# Mutating a minibinder against an HTH gntR-type protein

The target was an HTH gntR-type domain-containing protein from Actinomycetes.

Target sequence: MTPQQVCRALRDDIIRGDFVSGQRLTEDTLAERYGVSRVPVREALRTLEAEGFASSRPYAGTFVAELTEAEAADLLEIRALLEPLCASRAATRRSPEQLGRLKELTSLGQAAVRDGRLDELARLNSRFHEVLAEASGSALLAQLITQLSWKIAWVYAVELPRRAEDSWDEHEQICAALEAGDAERAHTVVAEHIAHAASAYRLRQRGGADG

Starting binder: SDEDDEKLAAGLDGPGDYLEYPNPGNMFASDAIIVLKDEDGNELLRVTFSELIRMLRRYVERQR

Modelled complex:
């Protein structure tokens, strides 16, 4: 496995909960788990630390990070700024192939909702927003969205199915705005989509914390 | 600055531009340092994440 492959595998394991917040991550344990030497593991840990999934403590080692309420709020606010910008740009910059991929992802997500295949929804959702950011024609926006999507997927892993049907209907509306080349409509629909997701997150946190 | 806002706007259209995070840790913390580089590796912009977000807000407002 390359360092990039180790990084992806460890990130997925953290998001899935195989490693919990505050858990110690040792190079030897991870090297054994992924069947690699410590070198690619060390590189993967540096990348995950930069992404905010891991943190190092002097003389204590590397640990799975904690995502605070303030950090989650900041991430949701940043998403609300960036993703509508991506959508408005994509309305006039997307290729027919990119629009086709967005429509295909929407169909797959709607089918996964109907069939109760909830474990696929987070991946499909992340891929939709990544393709949307790519369609904006900006490598900068695509990089920002990719990094943000991974942390948001971590926050929403348990809660995503609760909004699944509405969320995937909203993805269909996004595709329609892009097909029409309507930048203002694309911006508005995505802004509302992100606002619905943020509201759902805030309500879960208030209820989940038992007030 | 106006010059930094123009660099960000150009970076949004630059297919070779990329972000670098010289300070490891939570890269989305408001005080995290973000470096925008061109495809040759030249530093174009160095800002905190909170500054980047304020600049993006101004960019969005100008599009309207």
């Amino acid at each position: 496995m390359t360092p990039q492959q180790v990084c992806r595998a460890l990130r997925d394991d953290i998001i899935r909960g195989d490693f919990v917040s505050g858990q110690r991550l040792t190079e030897d344990t991870l090297a054994e788990r992924y069947g690699v030497s410590r070198v690619p593991v060390r590189e993967a840990l540096r990348t995950l630390e930069a992404e905010g999934f891991a943190s190092s403590r002097p003389y204590a080692g590397t640990f799975v990070a904690e995502l605070t309420e303030a950090e989650a709020a900041d991430l949701l606010e940043i998403r609300a700024l960036l993703e509508p910008l991506c959508a408005s740009r994509a309305a006039t910059r997307r290729s027919p192939e990119q629009l086709g991929r967005l429509k295909e992802l929407t169909s797959l997500g709607q089918a996964a909702v109907r069939d109760g295949r909830l474990d696929e929804l987070a991946r499909l959702n992340s891929r939709f927003h990544e393709v949307l950011a790519e369609a904006s024609g900006s490598a900068l926006l695509a990089q920002l969205i990719t990094q943000l999507s991974w942390k948001i997927a971590w926050v929403y892993a348990v809660e995503l199915p609760r909004r699944a049907e509405d969320s995937w209907d909203e993805h269909e509306q996004i595709c329609a705005a892009l097909e029409a080349g309507d930048a203002e409509r694309a911006h508005t629909v995505v802004a509302e989509h992100i606002a619905h997701a943020a509201s759902a997150y805030r309500l879960r946190q208030r209820g989940g914390a038992d007030g | 600055s106006d010059e930094d806002d123009e660099k960000l706007a150009a970076g949004l259209d630059g297919p070779g531009d990329y972000l670098e995070y010289p300070n490891p840790g939570n890269m989305f913390a408001s005080d995290a340092i973000i470096v925008l580089k061109d495809e040759d590796g030249n530093e174009l912009l160095r800002v905190t994440f909170s500054e980047l977000i304020r600049m993006l807000r101004r960019y969005v407002e100008r599009q309207r």

All structures here were computed, and every statement about binding is a prediction drawn from a modeled interface, not a measurement.

1. L12->K/F28->M. Binder L12, in the first helix, lay against target L140 and L141, and its backbone hydrogen-bonded to target R89 and S138. The binder's loop residue F28 nestled among target L75, Q147, L148 and K151. The variant was expected to be a much weaker binder than the start and was dropped. It could not be placed reliably on the target. A charge among leucines and the loss of an aromatic ring were both plausible causes.

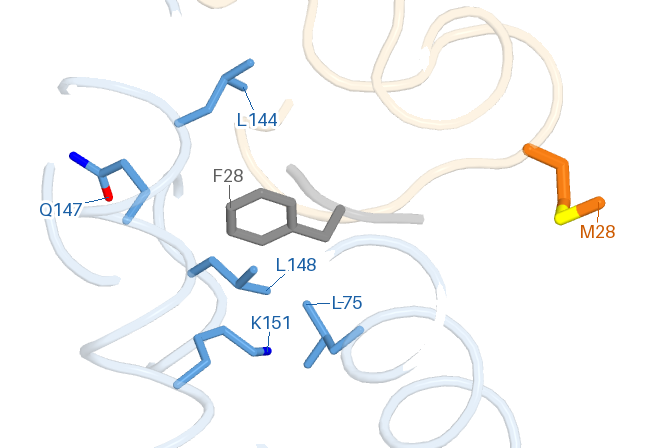
F28->M near target L75, L148 and K151, with the variant overlaid on the earlier pose (old side chain gray, new orange, target residues blue). Each close-up shows one of several predicted models, with close polar atoms joined by dashes; the text goes by what most predictions agree on, which may be fewer bonds.

2. M27->R. This binder loop methionine touched target A50, E51 and Q147. With arginine, the variant was expected to be a stronger binder, and it became the working design. R27 still rested on A50, now with a backbone-to-backbone hydrogen bond, and also hydrogen-bonded to Q147. These bonds probably anchored the loop better.

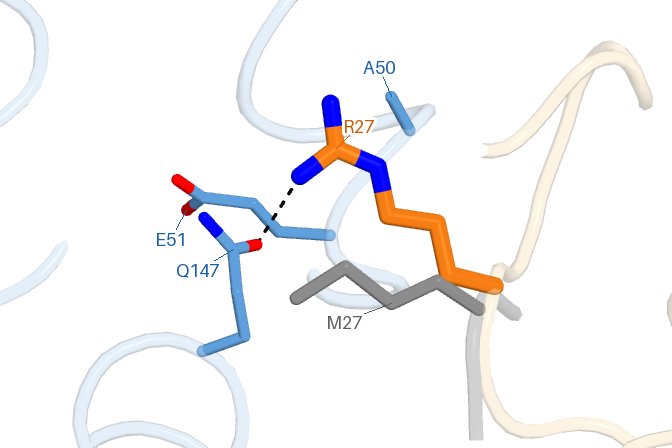
M27->R with target A50, E51 and Q147.

3. L56->T/Y59->R. In the binder's second helix, L56 lay against target L82 and Y59 against target L85. A much weaker binder was predicted, and no reliable pose emerged. A small polar residue and a charged one likely suited these leucines poorly, although their effects could not be separated.

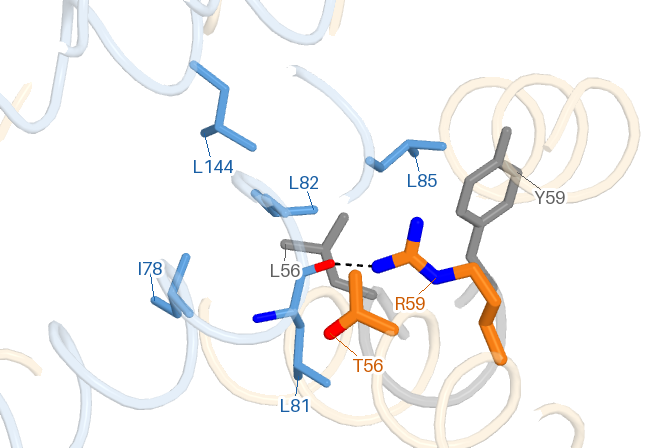
L56->T/Y59->R near target L81, L82 and L85.

4. D17->K/R27->V. The binder's loop residue D17 only grazed target L140, while R27 bonded to target A50 and Q147. This variant was expected to be a weaker binder than the working design. K17 stayed peripheral, and V27 merely brushed Q147. Binder F28 also lost contact with Q147, and binder Y59 with target L85. Losing the A50 anchor may have mattered, but the charge reversal could also have contributed.

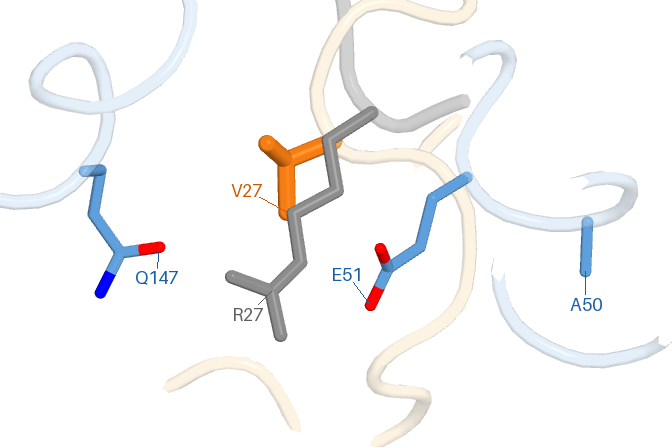
R27->V with target A50, E51 and Q147.

5. G16->T. This binder loop glycine had no lasting contact with the target. Its replacement was expected to give a much weaker binder. T16 just reached target A139, the pose shifted, and binder V60 left target L81. Glycine permits backbone angles that a branched residue resists, so the loop may have depended on that freedom.

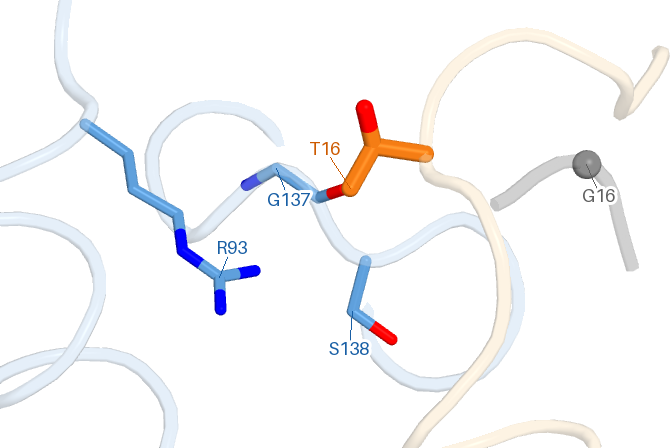
G16->T near target R93, G137 and S138, with the old binder overlaid on the new pose.

6. N26->T/L36->F. The binder's loop residue N26 touched target G52 and hydrogen-bonded to target E71. Binder L36, in the second strand, lay against target L140. The prediction was a much weaker binder. F36 still met L140, but T26 made no stable contact. Binder R27 lost its packing with target A50 and its bond to Q147, and binder L19 left target L144. Threonine was perhaps too short to replace the asparagine amide, though the bulkier F36 may have shared the blame.

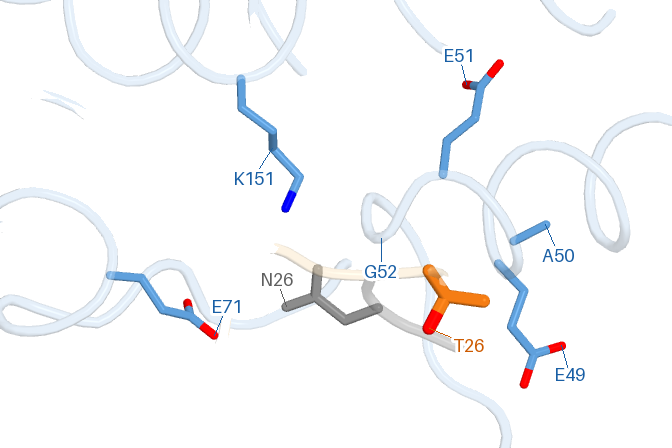
N26->T with nearby target residues, including G52 and E71.

7. L19->V. Binder L19, in the first strand, contacted target L140, Q143 and L144, with a backbone hydrogen bond to Q143. Shortening it was expected to make a weaker binder. V19 held on to Q143 but lost both leucines in this model, suggesting that the shorter side chain covered the hydrophobic patch less reliably.

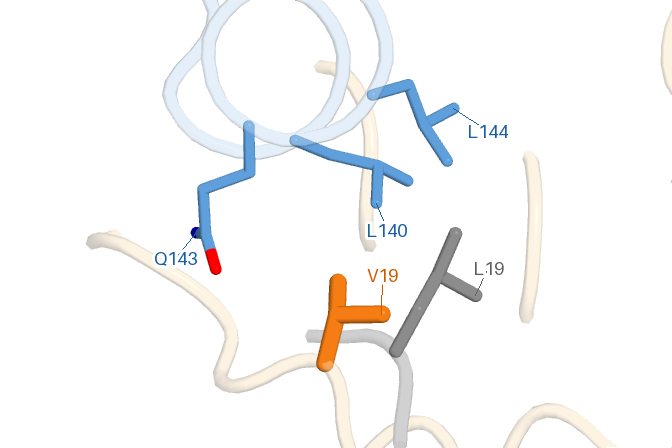
L19->V with target L140, Q143 and L144.

8. Y18->K/V60->I. Binder Y18, in the first strand, skimmed target L140 and Q143, and binder V60, in the second helix, met target L81. The pair was expected to yield a weaker binder. I60 stayed on L81, while K18 made no lasting contact. The pose shifted, creating contacts elsewhere but costing binder L19 its hold on target L140 and L144 and its bond to Q143. The new contacts apparently did not compensate.

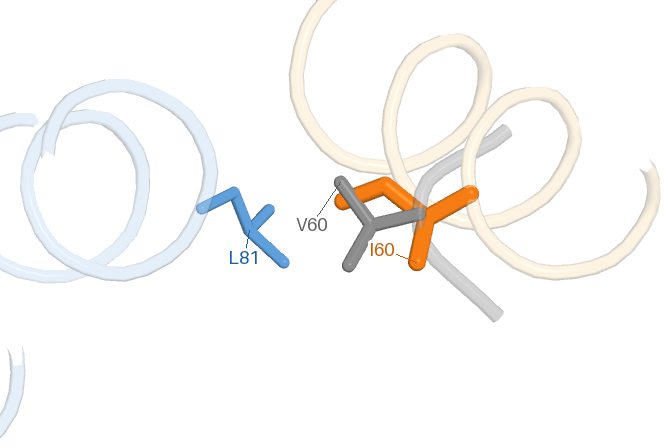
V60->I with target L81.

9. G11->A/R27->I. Binder G11, in the first helix, lightly touched target S138 and L140. Binder R27 bonded to target A50 and Q147. This variant was expected to be a stronger binder and became the working design. A11 remained marginal, and I27 kept the packing and backbone bond with A50. Binder Y21 now hydrogen-bonded to Q147, and binder F28 reached target E71. Alanine may have steadied the helix, or isoleucine the loop.

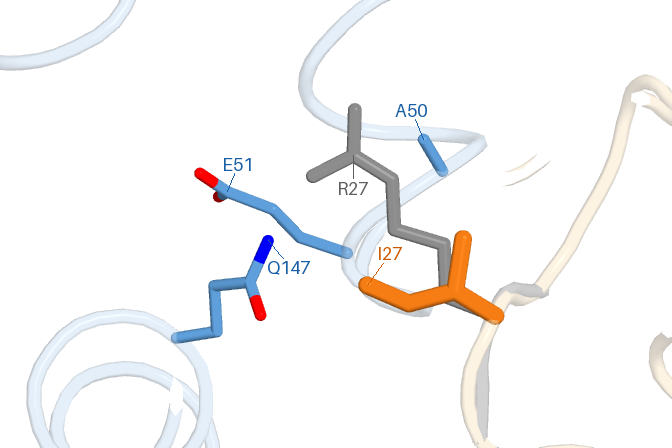
R27->I with target A50, E51 and Q147.

10. Y18->S/R64->H. Binder Y18 grazed target L140 and Q143, and the binder's terminal R64 hydrogen-bonded to target H187. Together, the mutations were expected to produce a much weaker binder. S18 only brushed Q143, and H64 lost H187. Binder N26 also released target G52 and E71, and binder I27 lost its bond to target A50. Tyrosine may have supported the fold, or arginine's reach may have mattered.

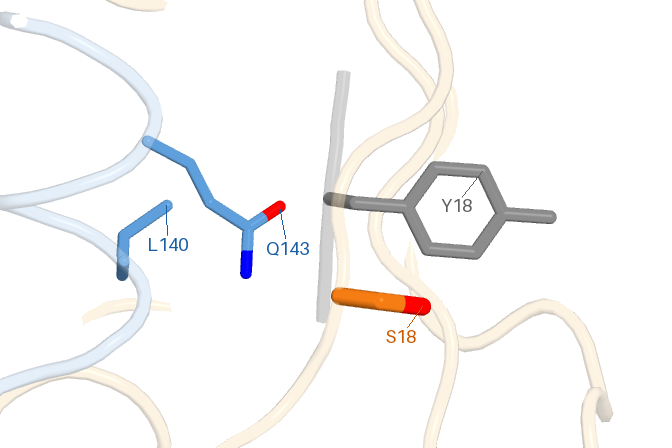
Y18->S with target L140 and Q143.

11. G16->T/L19->V. Binder G16 stood clear of the target, while L19 covered target L140 and L144 and bonded to Q143. The combination was expected to be a much weaker binder. T16 made no stable contact, and this time V19 kept the leucine's partners. However, hydrogen bonds from binder Y21, N26 and I27 to target Q147, E71 and A50, respectively, disappeared. Contacts at the mutated sites did not explain the result.

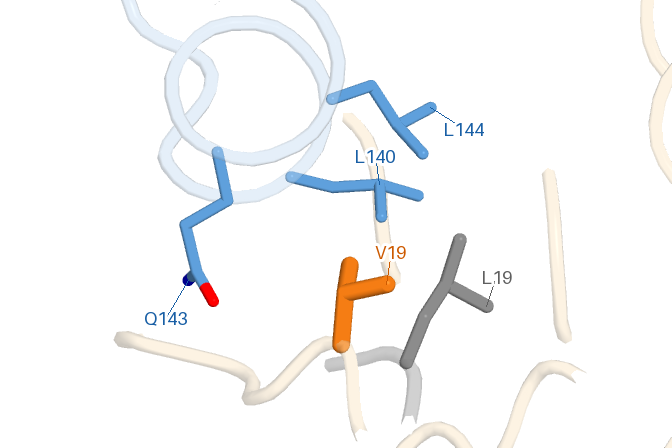
L19->V with target L140, Q143 and L144.

12. I27->R/F49->W. Binder I27 held target A50, and binder F49, in the second helix, lay against target I78. A weaker binder was expected from this pair. R27 preserved the A50 contacts, while W49 met target L144 instead of I78. The larger ring may have fitted poorly, but it was not tested alone.

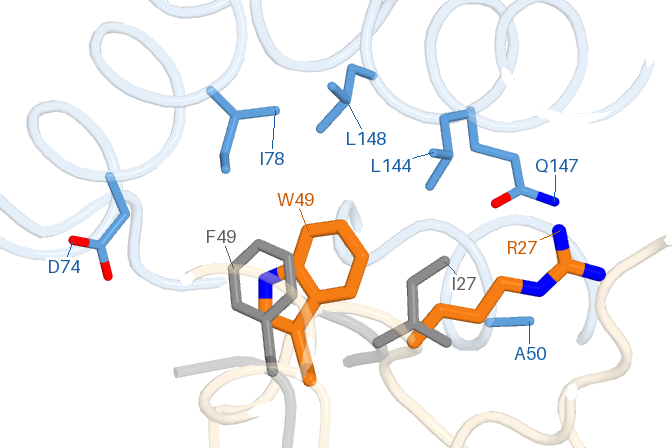
I27->R/F49->W near target A50, I78 and L144.

13. L8->M/G25->V. Binder L8, in the first helix, skimmed target L140, and the binder's loop residue G25 skimmed target E49 and A50. The variant was expected to be a much weaker binder. M8 remained peripheral, and V25 brushed target A50, E51 and Q147. Binder N26 took over the backbone bond to A50 from I27 and lost its own bond to target E71. Replacing glycine plausibly forced this loop rearrangement, although M8 could not be excluded.

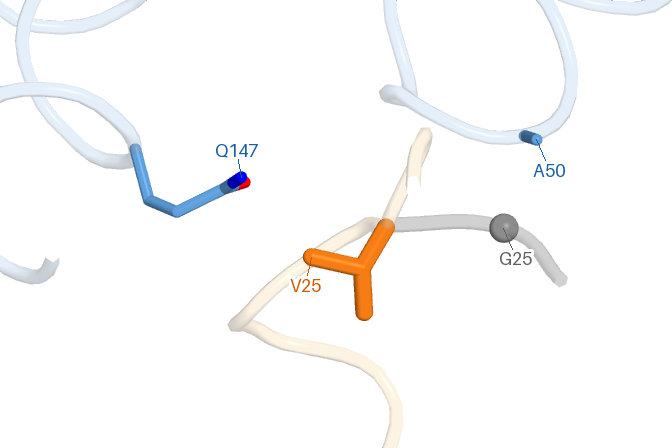
G25->V near target A50 and Q147, with the old binder overlaid on the new pose.

14. I27->R. Binder I27 rested on target A50 and shared a backbone hydrogen bond with it. Restoring arginine alone was expected to give a weaker binder. R27 kept both interactions, but binder N26 and F28 lost target E71. Isoleucine therefore seemed to position its neighbors better, and probably contributed to the gain in variant 9.

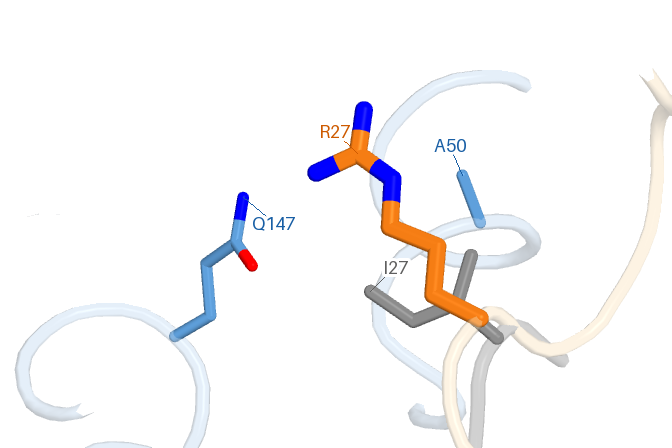
I27->R with target A50 and Q147.

15. L19->V. Binder L19 lay across target L140 and L144 and bonded to Q143. In the current working design, this mutation was expected to make a much weaker binder. V19 had no lasting target contact, and hydrogen bonds from binder L12, Y21 and I27 to target S138, Q147 and A50, respectively, were lost. Valine's own contacts varied between models, so leucine may have helped seat the interface as a whole.

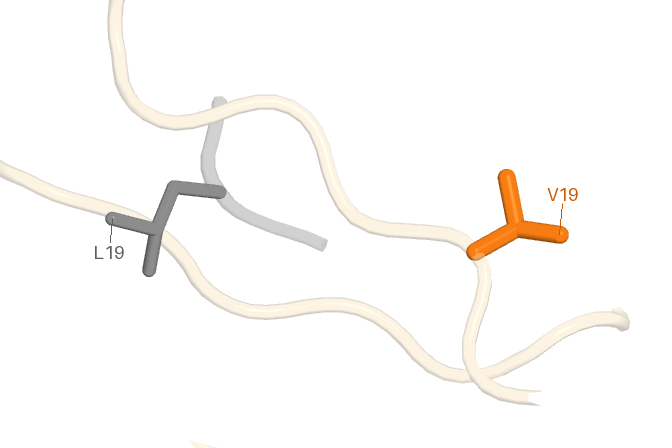
L19->V, with the old binder overlaid on the new pose and no target residue near enough to draw.

16. L36->V. In the working design, binder L36 only grazed target L140. With valine there, the variant was expected to be a much weaker binder. V36 actually made firmer contact with L140, while binder Y59 lost its hydrogen bond to target R89. The local contacts did not explain the size of the drop; leucine may have supported the binder's own core.

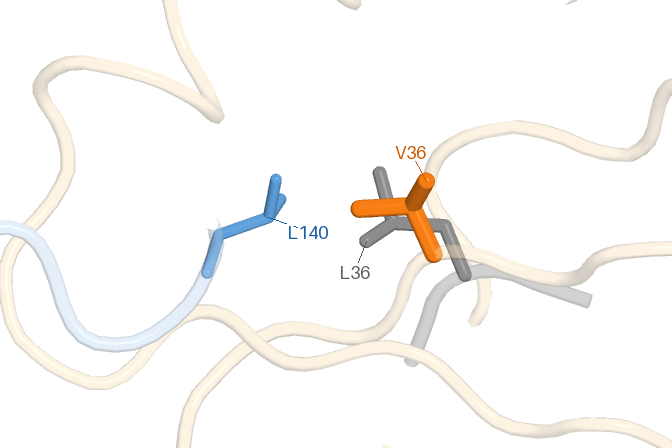
L36->V with target L140.

The best design overall was variant 9, which differed from the start by G11->A/M27->I. Its interface was modeled with confidence, and it was expected to be a much stronger binder than the start.

Final binder: SDEDDEKLAAALDGPGDYLEYPNPGNIFASDAIIVLKDEDGNELLRVTFSELIRMLRRYVERQR

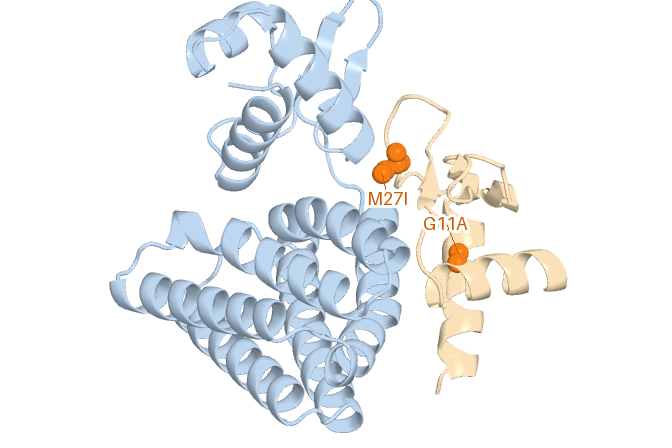
The final complex, with the target pale blue, the binder pale orange and side chains that differ from the start as orange spheres.

The predictions favored hydrophobic coverage of the target's helices. Binder L12 and L19 covered the patch around target L140, and the aromatic F28 sat by target L75 and L148. Binder F49, I53, L56, Y59 and V60 lined target I78, L81, L82 and L85. At binder position 27, isoleucine did best among the residues tried, with its backbone bonded to target A50.

Polar contacts completed the modeled interface. Binder Y21, N26 and R64 hydrogen-bonded to target Q147, E71 and H187, respectively. Binder D13 and R57, neither of them mutated, formed salt bridges with target R89 and E77.

The predictions argued against shortening binder L19 or L36 and against putting threonine at G16, even though the last two positions made little or no target contact. With less certainty, because the mutations came in pairs, they also disfavored replacing binder Y18, G25, N26 or F28, or putting polar or charged residues at binder L12, L56 and Y59, which faced the target's leucines.